Mutating an antibody Fv against a Marinagarivorans sulfur carrier protein

The starting design is an antibody Fv, a heavy and a light variable domain, set against a sulfur carrier protein from Marinagarivorans. All structures and binding effects here are model predictions, and experiments might show something different.

Target sequence: MTTTINISINGERQDTAENNLAKLIATLNTGDQYAVARNGEFVPKRLHEETVLEDGDTLDIVTPVGGG

Starting design: VH: QVQLVQSGAEVKKPGSSVKVSCKASGGTYTLYIDGWVRQAPGQGLEWVGSVLPALGLTNYARKFQGRVTITADKSSNIAYMELTSLRFEDTAVYYCARTDPLYSPSSSKDEDEDPEVWGQGTTVTVSS VL: QSALTQPPSASGSPGQSVTISCTGTYNDVKYIEYVSWYQQHAGKVPKLMIFENSHRSSGVPDRFSGSKSGNTASLTVSGLQAEDEADYYCSSDEISRPLIVFGGGTKLTVL

Predicted starting complex, target first:
């Protein structure tokens, strides 16, 4: 069983042992206001805990910044 | 608190196009999904498609693929639905609805905020 | 193209309870997880009543309740009142893609 996968987050590749989307995002300190696309498809927040990431996945994560 | 105001009724000929606008005001939404739902006279609700501007993503119902384009202008806070090659059966009321993708019942304890707000509807009539 | 099946009509007398069902395709990998319910009075904009299976929207009275068991969601309207006469729609999205579908609607008549 592979304990490390290589994923892209906002264009930056990295290795991680965490393949659960919700748990991975928790390590990024995004706060609670963010939206995620996996491989170009939106992932609703209600599905984050059951989304299993795979080696080579790309994540685009956006957060609101400032202006309100 | 957020209000969605749609553009006015339109009468179009078959084969033409229509572009309905949906302007959000009165709120501080930072991330949202703008969805479009239509209802032909005497019929049920039918999802057309949606856009999530922050991620640049669109999704269209298969029935409308190739004929619909949903866009958003983030600077003006206006979303648009354009439907081309209009047919008589496209006669309907078209609604925009804005959904908060971050809404959670367990964490939304303040205010009377709903996860979804609807516009008033735009009647599109296709007639020769 | 998953279909959400609702009965085309339902009825009850004032004070009674009525349950409207919404059933998805059981063999579809796009199993229904989160269902919303909308109320639409004639000539009016649809109003979100229930979201995420059982949570009431702001201002929705407690006599509206939602539940889900397996591939069937239910909207129960208890203490039926004349103003509950309306069309009711369920909606859900596919688990693997954010594609929204609506049920065909149920016309609720208060006798």
């Amino acid at each position: 069983m592979t304990t490390t996968i290589n994923i892209s987050i906002n264009g930056e590749r990295q290795d991680t042992a965490e393949n659960n989307l919700a748990k991975l995002i928790a390590t990024l300190n995004t706060g609670d206001q963010y939206a995620v696309a996996r491989n170009g498809e939106f992932v609703p927040k209600r599905l984050h805990e059951e989304t299993v990431l795979e080696d080579g996945d790309t994540l685009d994560i956006v957060t609101p910044v400032g202006g309100g | 608190q957020v209000q969605l105001v749609q553009s006015g009724a339109e009468v179009k000929k078959p084969g033409s196009s229509v572009k309905v606008s949906c302007k959000a005001s009165g709120g501080t939404y930072t991330l949202y999904i703008d969805g479009w739902v239509r209802q032909a006279p005497g019929q049920g609700l039918e999802w057309v498609g949606s856009v999530l501007p922050a991620l640049g993503l669109t999704n269209y119902a298969r029935k409308f693929q190739g004929r619909v384009t949903i866009t958003a202008d983030k600077s003006s806070n206006i979303a648009y639905m354009e439907l081309t090659s209009l047919r008589f059966e496209d006669t309907a009321v078209y609604y925009c609805a804005r959904t908060d993708p971050l809404y959670s019942p367990s964490s939304s304890k303040d205010e009377d905020e709903d996860p979804e707000v609807w516009g008033q509807g735009t009647t599109v009539t296709v007639s020769s | 193209q998953s279909a959400l099946t609702q009965p085309p009509s339902a009825s009850g007398s004032p004070g009674q309870s009525v349950t409207i069902s919404c059933t998805g395709t059981y063999n579809d990998v796009k199993y229904i997880e989160y269902v919303s319910w909308y109320q639409q009075h004639a000539g009016k904009v649809p109003k979100l009543m229930i979201f995420e299976n059982s949570h009431r929207s702001s201002g929705v009275p407690d006599r509206f309740s939602g539940s889900k068991s397996g591939n069937t969601a239910s909207l129960t309207v208890s203490g039926l009142q004349a103003e509950d006469e309306a069309d009711y729609y369920c909606s859900s999205d596919e688990i693997s893609r954010p594609l929204i579908v609506f049920g065909g609607g149920t016309k609720l008549t208060v006798l």

Numbering runs sequentially along each chain, without an antibody numbering scheme. Binder residues are labelled heavy or light.

The heavy chain supplies most of the starting interface. Heavy Ile33, Leu52, Leu57 and Pro101 gather around target Phe42, while heavy Leu55 lies across the target's strands at Ala35, Val36, Ala37, Asp60 and Val62. In CDR-H1, heavy Thr30 hydrogen-bonds to target Gln33 and touches Pro64, and heavy Leu31 meets target Tyr34, Ala35 and Pro64. Heavy Leu102, in CDR-H3, rests against target Gln33 and Tyr34. The light chain holds target Arg46, on a helix, with light Tyr34 alongside it and light Asp93 forming a salt bridge.

Each variant is built on the best design so far, the incumbent, and compared with it.

1. After light Glu33Arg, predicted binding of the target remains comparable. The glutamate, in CDR-L1, has no persistent contact with the target, whereas arginine forms a salt bridge with target Glu50 on the helix. A likely reason this earns nothing is that a bridge at the rim competes with water and costs a long side chain its freedom of movement. The starting design stays the incumbent.

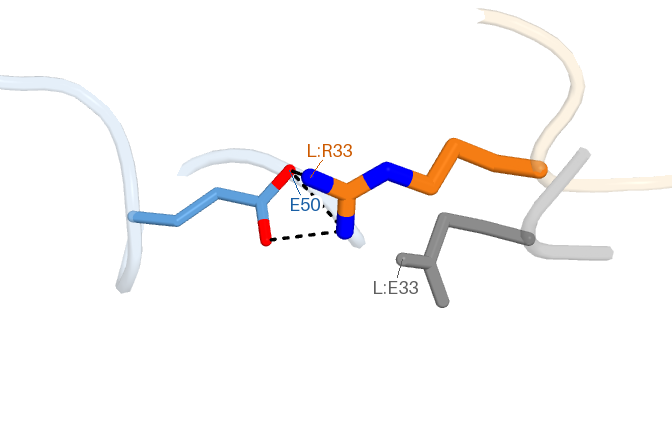
Light Glu33Arg beside target Glu50, with the old side chain in gray, the new one in orange and target residues in blue. Only one of the repeated predictions is pictured each time, with dashes for its possible hydrogen bonds; the discussion ignores those that don't recur across predictions.

2. The heavy Leu55Phe variant performs on par with the incumbent in the predictions. At this CDR-H2 position, phenylalanine covers the same strand residues as leucine: target Ala35, Val36, Ala37, Asp60 and Val62. Elsewhere, heavy Leu102 picks up target Ala35. This mostly nonpolar patch seems to accept either hydrophobic shape without rewarding the extra bulk, so leucine stays.

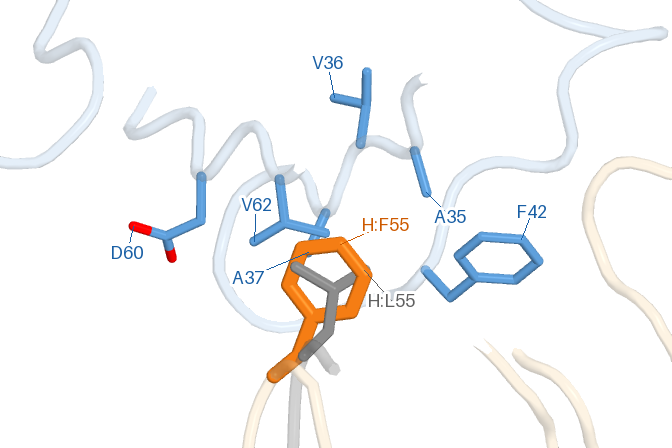
Heavy Leu55Phe with target Ala35, Val36, Ala37, Phe42, Asp60 and Val62.

3. Heavy Glu113Asp is predicted to preserve affinity for the target. The mutation shortens an acidic CDR-H3 side chain by a methylene and keeps its charge. Neither version holds a contact with the target, so there is apparently little to gain or lose. The incumbent is unchanged.

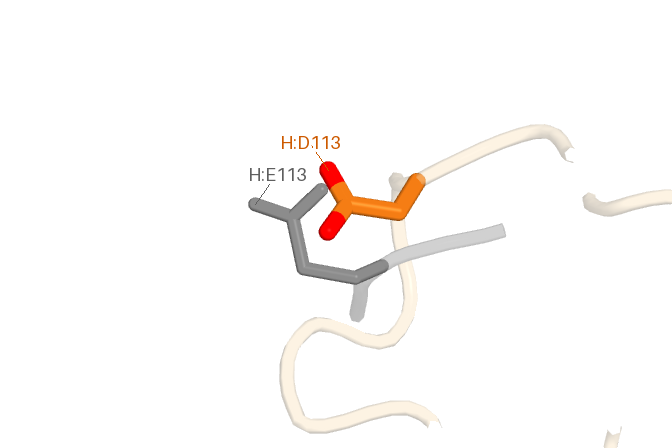
Heavy Glu113Asp, with no target residue near enough to be drawn.

4. Honestly, the heavy Thr28Glu mutant looks like a wash for predicted binding. It adds a negative charge to CDR-H1, but the glutamate, like the threonine before it, finds no lasting partner on the target. Being in a loop that meets the target does not put every side chain in the interface. Threonine is kept.

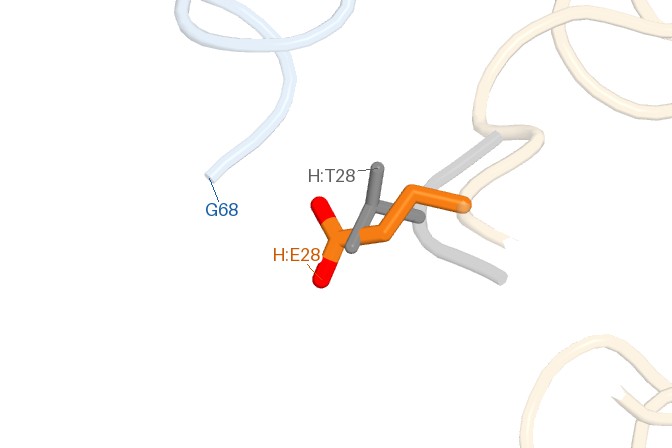
Heavy Thr28Glu with target Gly68.

5. The light Asp93Arg variant is a weaker predicted binder than the incumbent. The CDR-L3 aspartate makes a salt bridge with target Arg46, and with arginine in its place the complex has no reliable modelled arrangement, so the new contacts cannot be read. The probable cause is that the mutation removes an attraction and brings a second positive charge toward target Arg46. Aspartate stays.

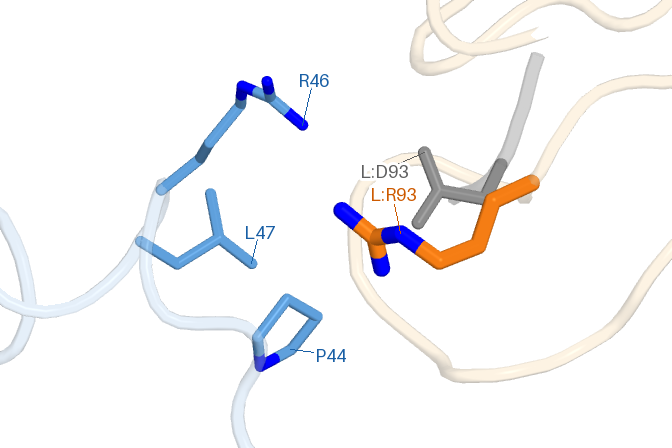
Light Asp93Arg with target Pro44, Arg46 and Leu47.

6. With heavy Leu102Asn, the modelled binder appears to hold the target much more tightly. Leucine simply leans against target Gln33 and Tyr34. Asparagine keeps the Gln33 contact, reaches target Lys45, and hydrogen-bonds both to that lysine and to the backbone of target Tyr34. An amide can donate and accept hydrogen bonds, so it plausibly satisfies polar groups that leucine can only cover. This variant becomes the incumbent.

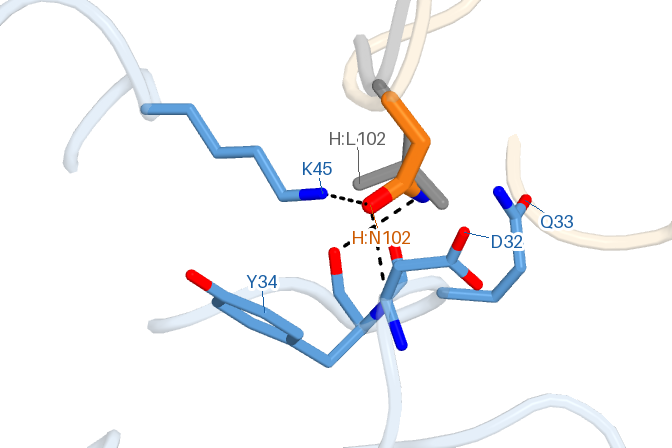
Heavy Leu102Asn with target Asp32, Gln33, Tyr34 and Lys45.

7. Predicted binding after light Glu33Arg, now on the heavy Asn102 background, remains comparable. In this incumbent the glutamate sits close to target Glu50, a like charge. Arginine turns that pairing into a salt bridge, and light Ile95 also comes against target Leu47. That sounds favorable, and the contacts alone do not explain why it makes so little difference. The mutation is not carried forward.

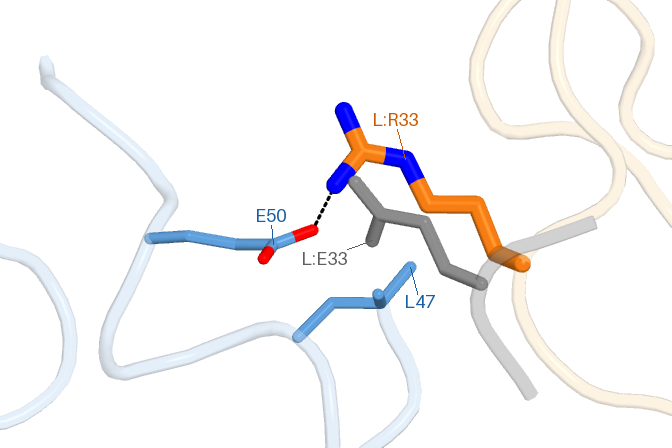
Light Glu33Arg with target Leu47 and Glu50.

8. The heavy Asn102Arg variant performs far worse than the incumbent in the predictions. Asparagine is hydrogen-bonded to target Lys45 and the target Tyr34 backbone, while the arginine variant yields no trustworthy placement to inspect. Arginine is polar too, but it is much longer, positively charged and unable to accept a hydrogen bond from lysine through its side chain. Any of these could make it a poor neighbor for target Lys45, and asparagine stays.

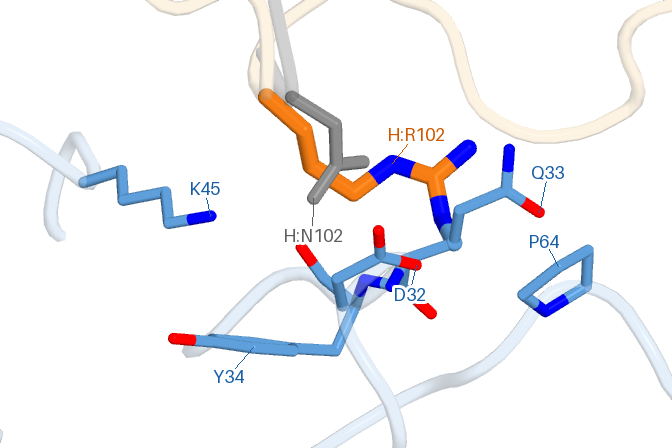
Heavy Asn102Arg with target Asp32, Gln33, Tyr34, Lys45 and Pro64.

9. Heavy Asn102Ile is predicted to reduce affinity for the target sharply. Isoleucine settles against target Gln33, Tyr34 and Ala35, but the hydrogen bonds disappear, along with all contact to target Lys45. This resembles the original leucine and suggests that nonpolar contact cannot replace the amide's bonding here. The incumbent stands.

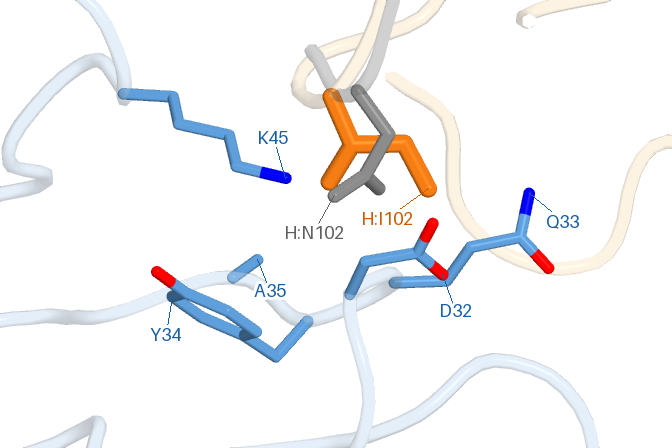
Heavy Asn102Ile with target Asp32, Gln33, Tyr34, Ala35 and Lys45.

10. The heavy Asn102Tyr mutant looks like a big step backward for predicted binding. Tyrosine still hydrogen-bonds to the backbone of target Tyr34, and it lies against that residue and target Lys45. However, it loses the hydrogen bond to the lysine and the contact with target Gln33. The backbone bond alone is apparently not enough, at least from so large a side chain. Asparagine is retained.

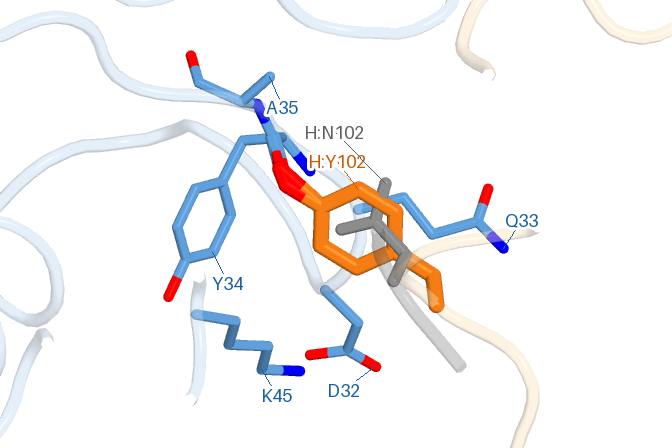
Heavy Asn102Tyr with target Asp32, Gln33, Tyr34, Ala35 and Lys45.

11. The heavy Leu31Ile variant is a stronger predicted binder than the incumbent. In the incumbent, this CDR-H1 leucine touches target Tyr34, Thr63 and Pro64. Isoleucine keeps Tyr34 and Thr63 and trades Pro64 for Val62, on the strand that heavy Leu55 also contacts. The two side chains are isomers, so the gain probably comes from shape, with branching nearer the backbone fitting this surface better. The new incumbent carries heavy Leu31Ile+Leu102Asn.

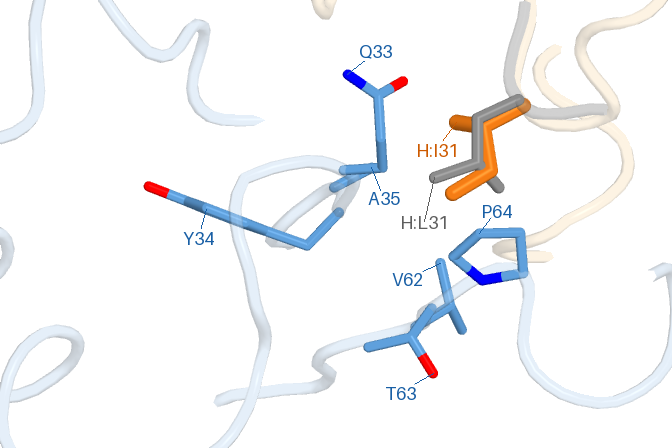
Heavy Leu31Ile with target Gln33, Tyr34, Ala35, Val62, Thr63 and Pro64.

12. With heavy Asn102Trp, the modelled binder appears to hold the target far less tightly. Tryptophan lies against target Gln33 and Tyr34 and keeps a hydrogen bond to the Tyr34 backbone, but asparagine's bond to target Lys45 is gone. The indole nitrogen can donate a hydrogen bond and cannot accept one. As with tyrosine, the lost lysine bond and the added bulk are both plausible causes, and these variants do not separate them. Asparagine stays.

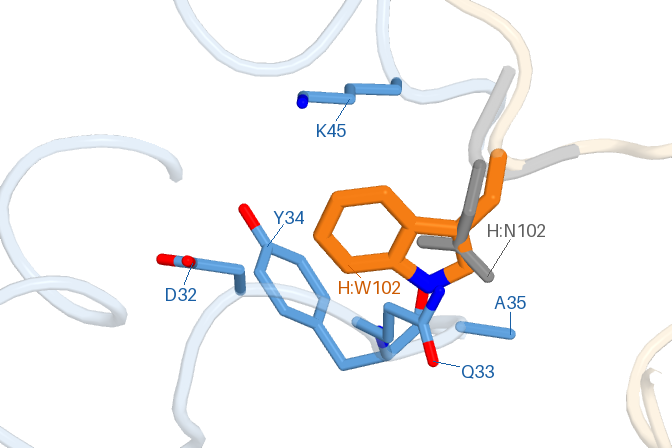
Heavy Asn102Trp with target Asp32, Gln33, Tyr34, Ala35 and Lys45.

13. After light Ile95Leu, predicted binding remains comparable. The CDR-L3 isoleucine has no consistent target contact in the incumbent, while leucine reaches target Leu47 on the helix. Two leucines are a chemically reasonable pair, but this contact may be too peripheral to bury much surface. Isoleucine is kept.

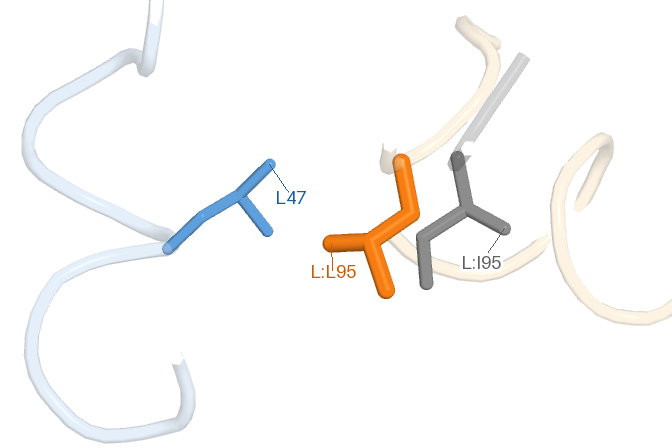
Light Ile95Leu with target Leu47.

14. The light Glu33Arg variant, built on heavy Leu31Ile+Leu102Asn, performs on par with the incumbent in the predictions. Again a like-charge approach to target Glu50 gives way to a salt bridge. The same result on each background suggests that this spot is fairly indifferent to charge, perhaps because water screens it. Glutamate stays.

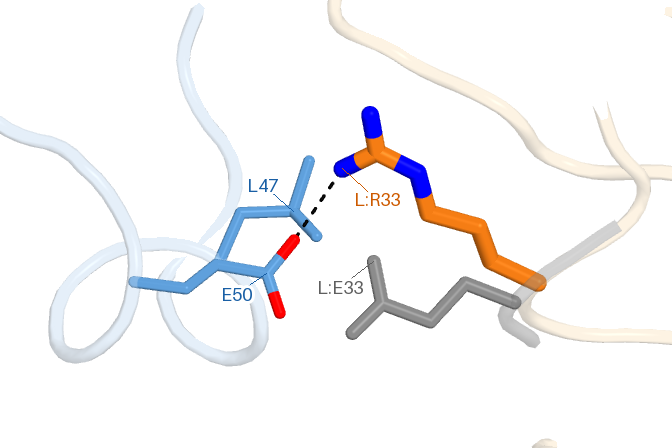
Light Glu33Arg with target Leu47 and Glu50.

15. Heavy Thr30Gly is predicted to preserve affinity for the target. By now this CDR-H1 threonine only grazes target Pro64, and its starting hydrogen bond to target Gln33 is no longer seen. Glycine gives up the remaining contact, while neighboring heavy Ile31 gains one with target Ala35. Either the threonine contributes little or that small adjustment makes up for it. The incumbent is unchanged.

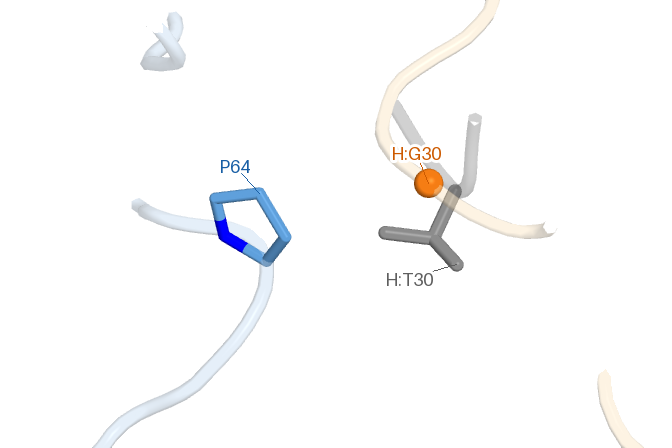
Heavy Thr30Gly with target Pro64.

16. Honestly, the light Arg97Lys mutant looks like a wash for predicted binding. In CDR-L3, both side chains just brush Glu41 in a target loop. The mutation keeps the positive charge and the same marginal contact, which probably explains the similar result. Arginine is retained.

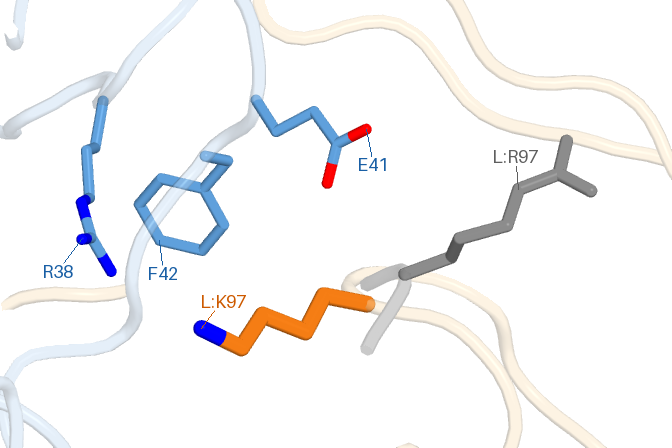
Light Arg97Lys with target Arg38, Glu41 and Phe42.

17. The heavy Ser104Asp variant is predicted to be an equivalent binder to the incumbent. Although the position is near heavy Asn102 along CDR-H3, neither serine nor aspartate stays in touch with the target, so the added charge seems to have no partner. Light Ile95 gains a contact with target Leu47, without an evident benefit. Serine stays.

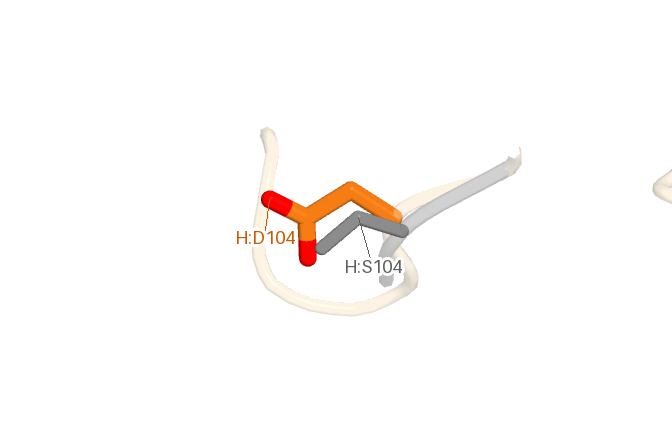
Heavy Ser104Asp, with no target residue close enough to appear.

The best design overall is heavy Leu31Ile+Leu102Asn, with the light chain unchanged. It is predicted to bind far better than the starting design, and its interface is modelled with confidence.

Final design: VH: QVQLVQSGAEVKKPGSSVKVSCKASGGTYTIYIDGWVRQAPGQGLEWVGSVLPALGLTNYARKFQGRVTITADKSSNIAYMELTSLRFEDTAVYYCARTDPNYSPSSSKDEDEDPEVWGQGTTVTVSS VL: QSALTQPPSASGSPGQSVTISCTGTYNDVKYIEYVSWYQQHAGKVPKLMIFENSHRSSGVPDRFSGSKSGNTASLTVSGLQAEDEADYYCSSDEISRPLIVFGGGTKLTVL

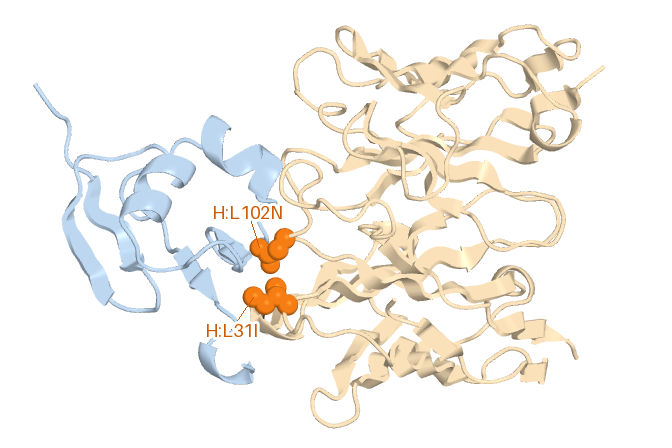
The whole final complex, with the target in pale blue, the binder in pale orange and the side chains that differ from the start as orange spheres.

For this target, the predictions favor a compact, neutral amide at heavy 102, where asparagine hydrogen-bonds to the target Tyr34 backbone and to target Lys45. Leucine, isoleucine, tyrosine, tryptophan and arginine all fare far worse there. At heavy 31 they prefer isoleucine to leucine against target Tyr34, Val62 and Thr63. At light 93 they favor keeping the aspartate paired with target Arg46 and avoiding a reversal of its charge.

Around these sits a hydrophobic core of contacts. Heavy 55 covers the target's strands about equally well as leucine or phenylalanine. Heavy Ile33, Leu52, Leu57 and Pro101 surround target Phe42, light Tyr34 meets target Arg46 and Leu47, and light Pro98 touches target Glu41, though none of those binder positions is tested by mutation. Extra rim contacts to target Glu50 or Leu47 bring no clear predicted gain, and neither do changes to side chains that miss the target. What the predictions reward is matched hydrogen bonding beside target Lys45 and a well-fitted nonpolar side chain beside target Val62.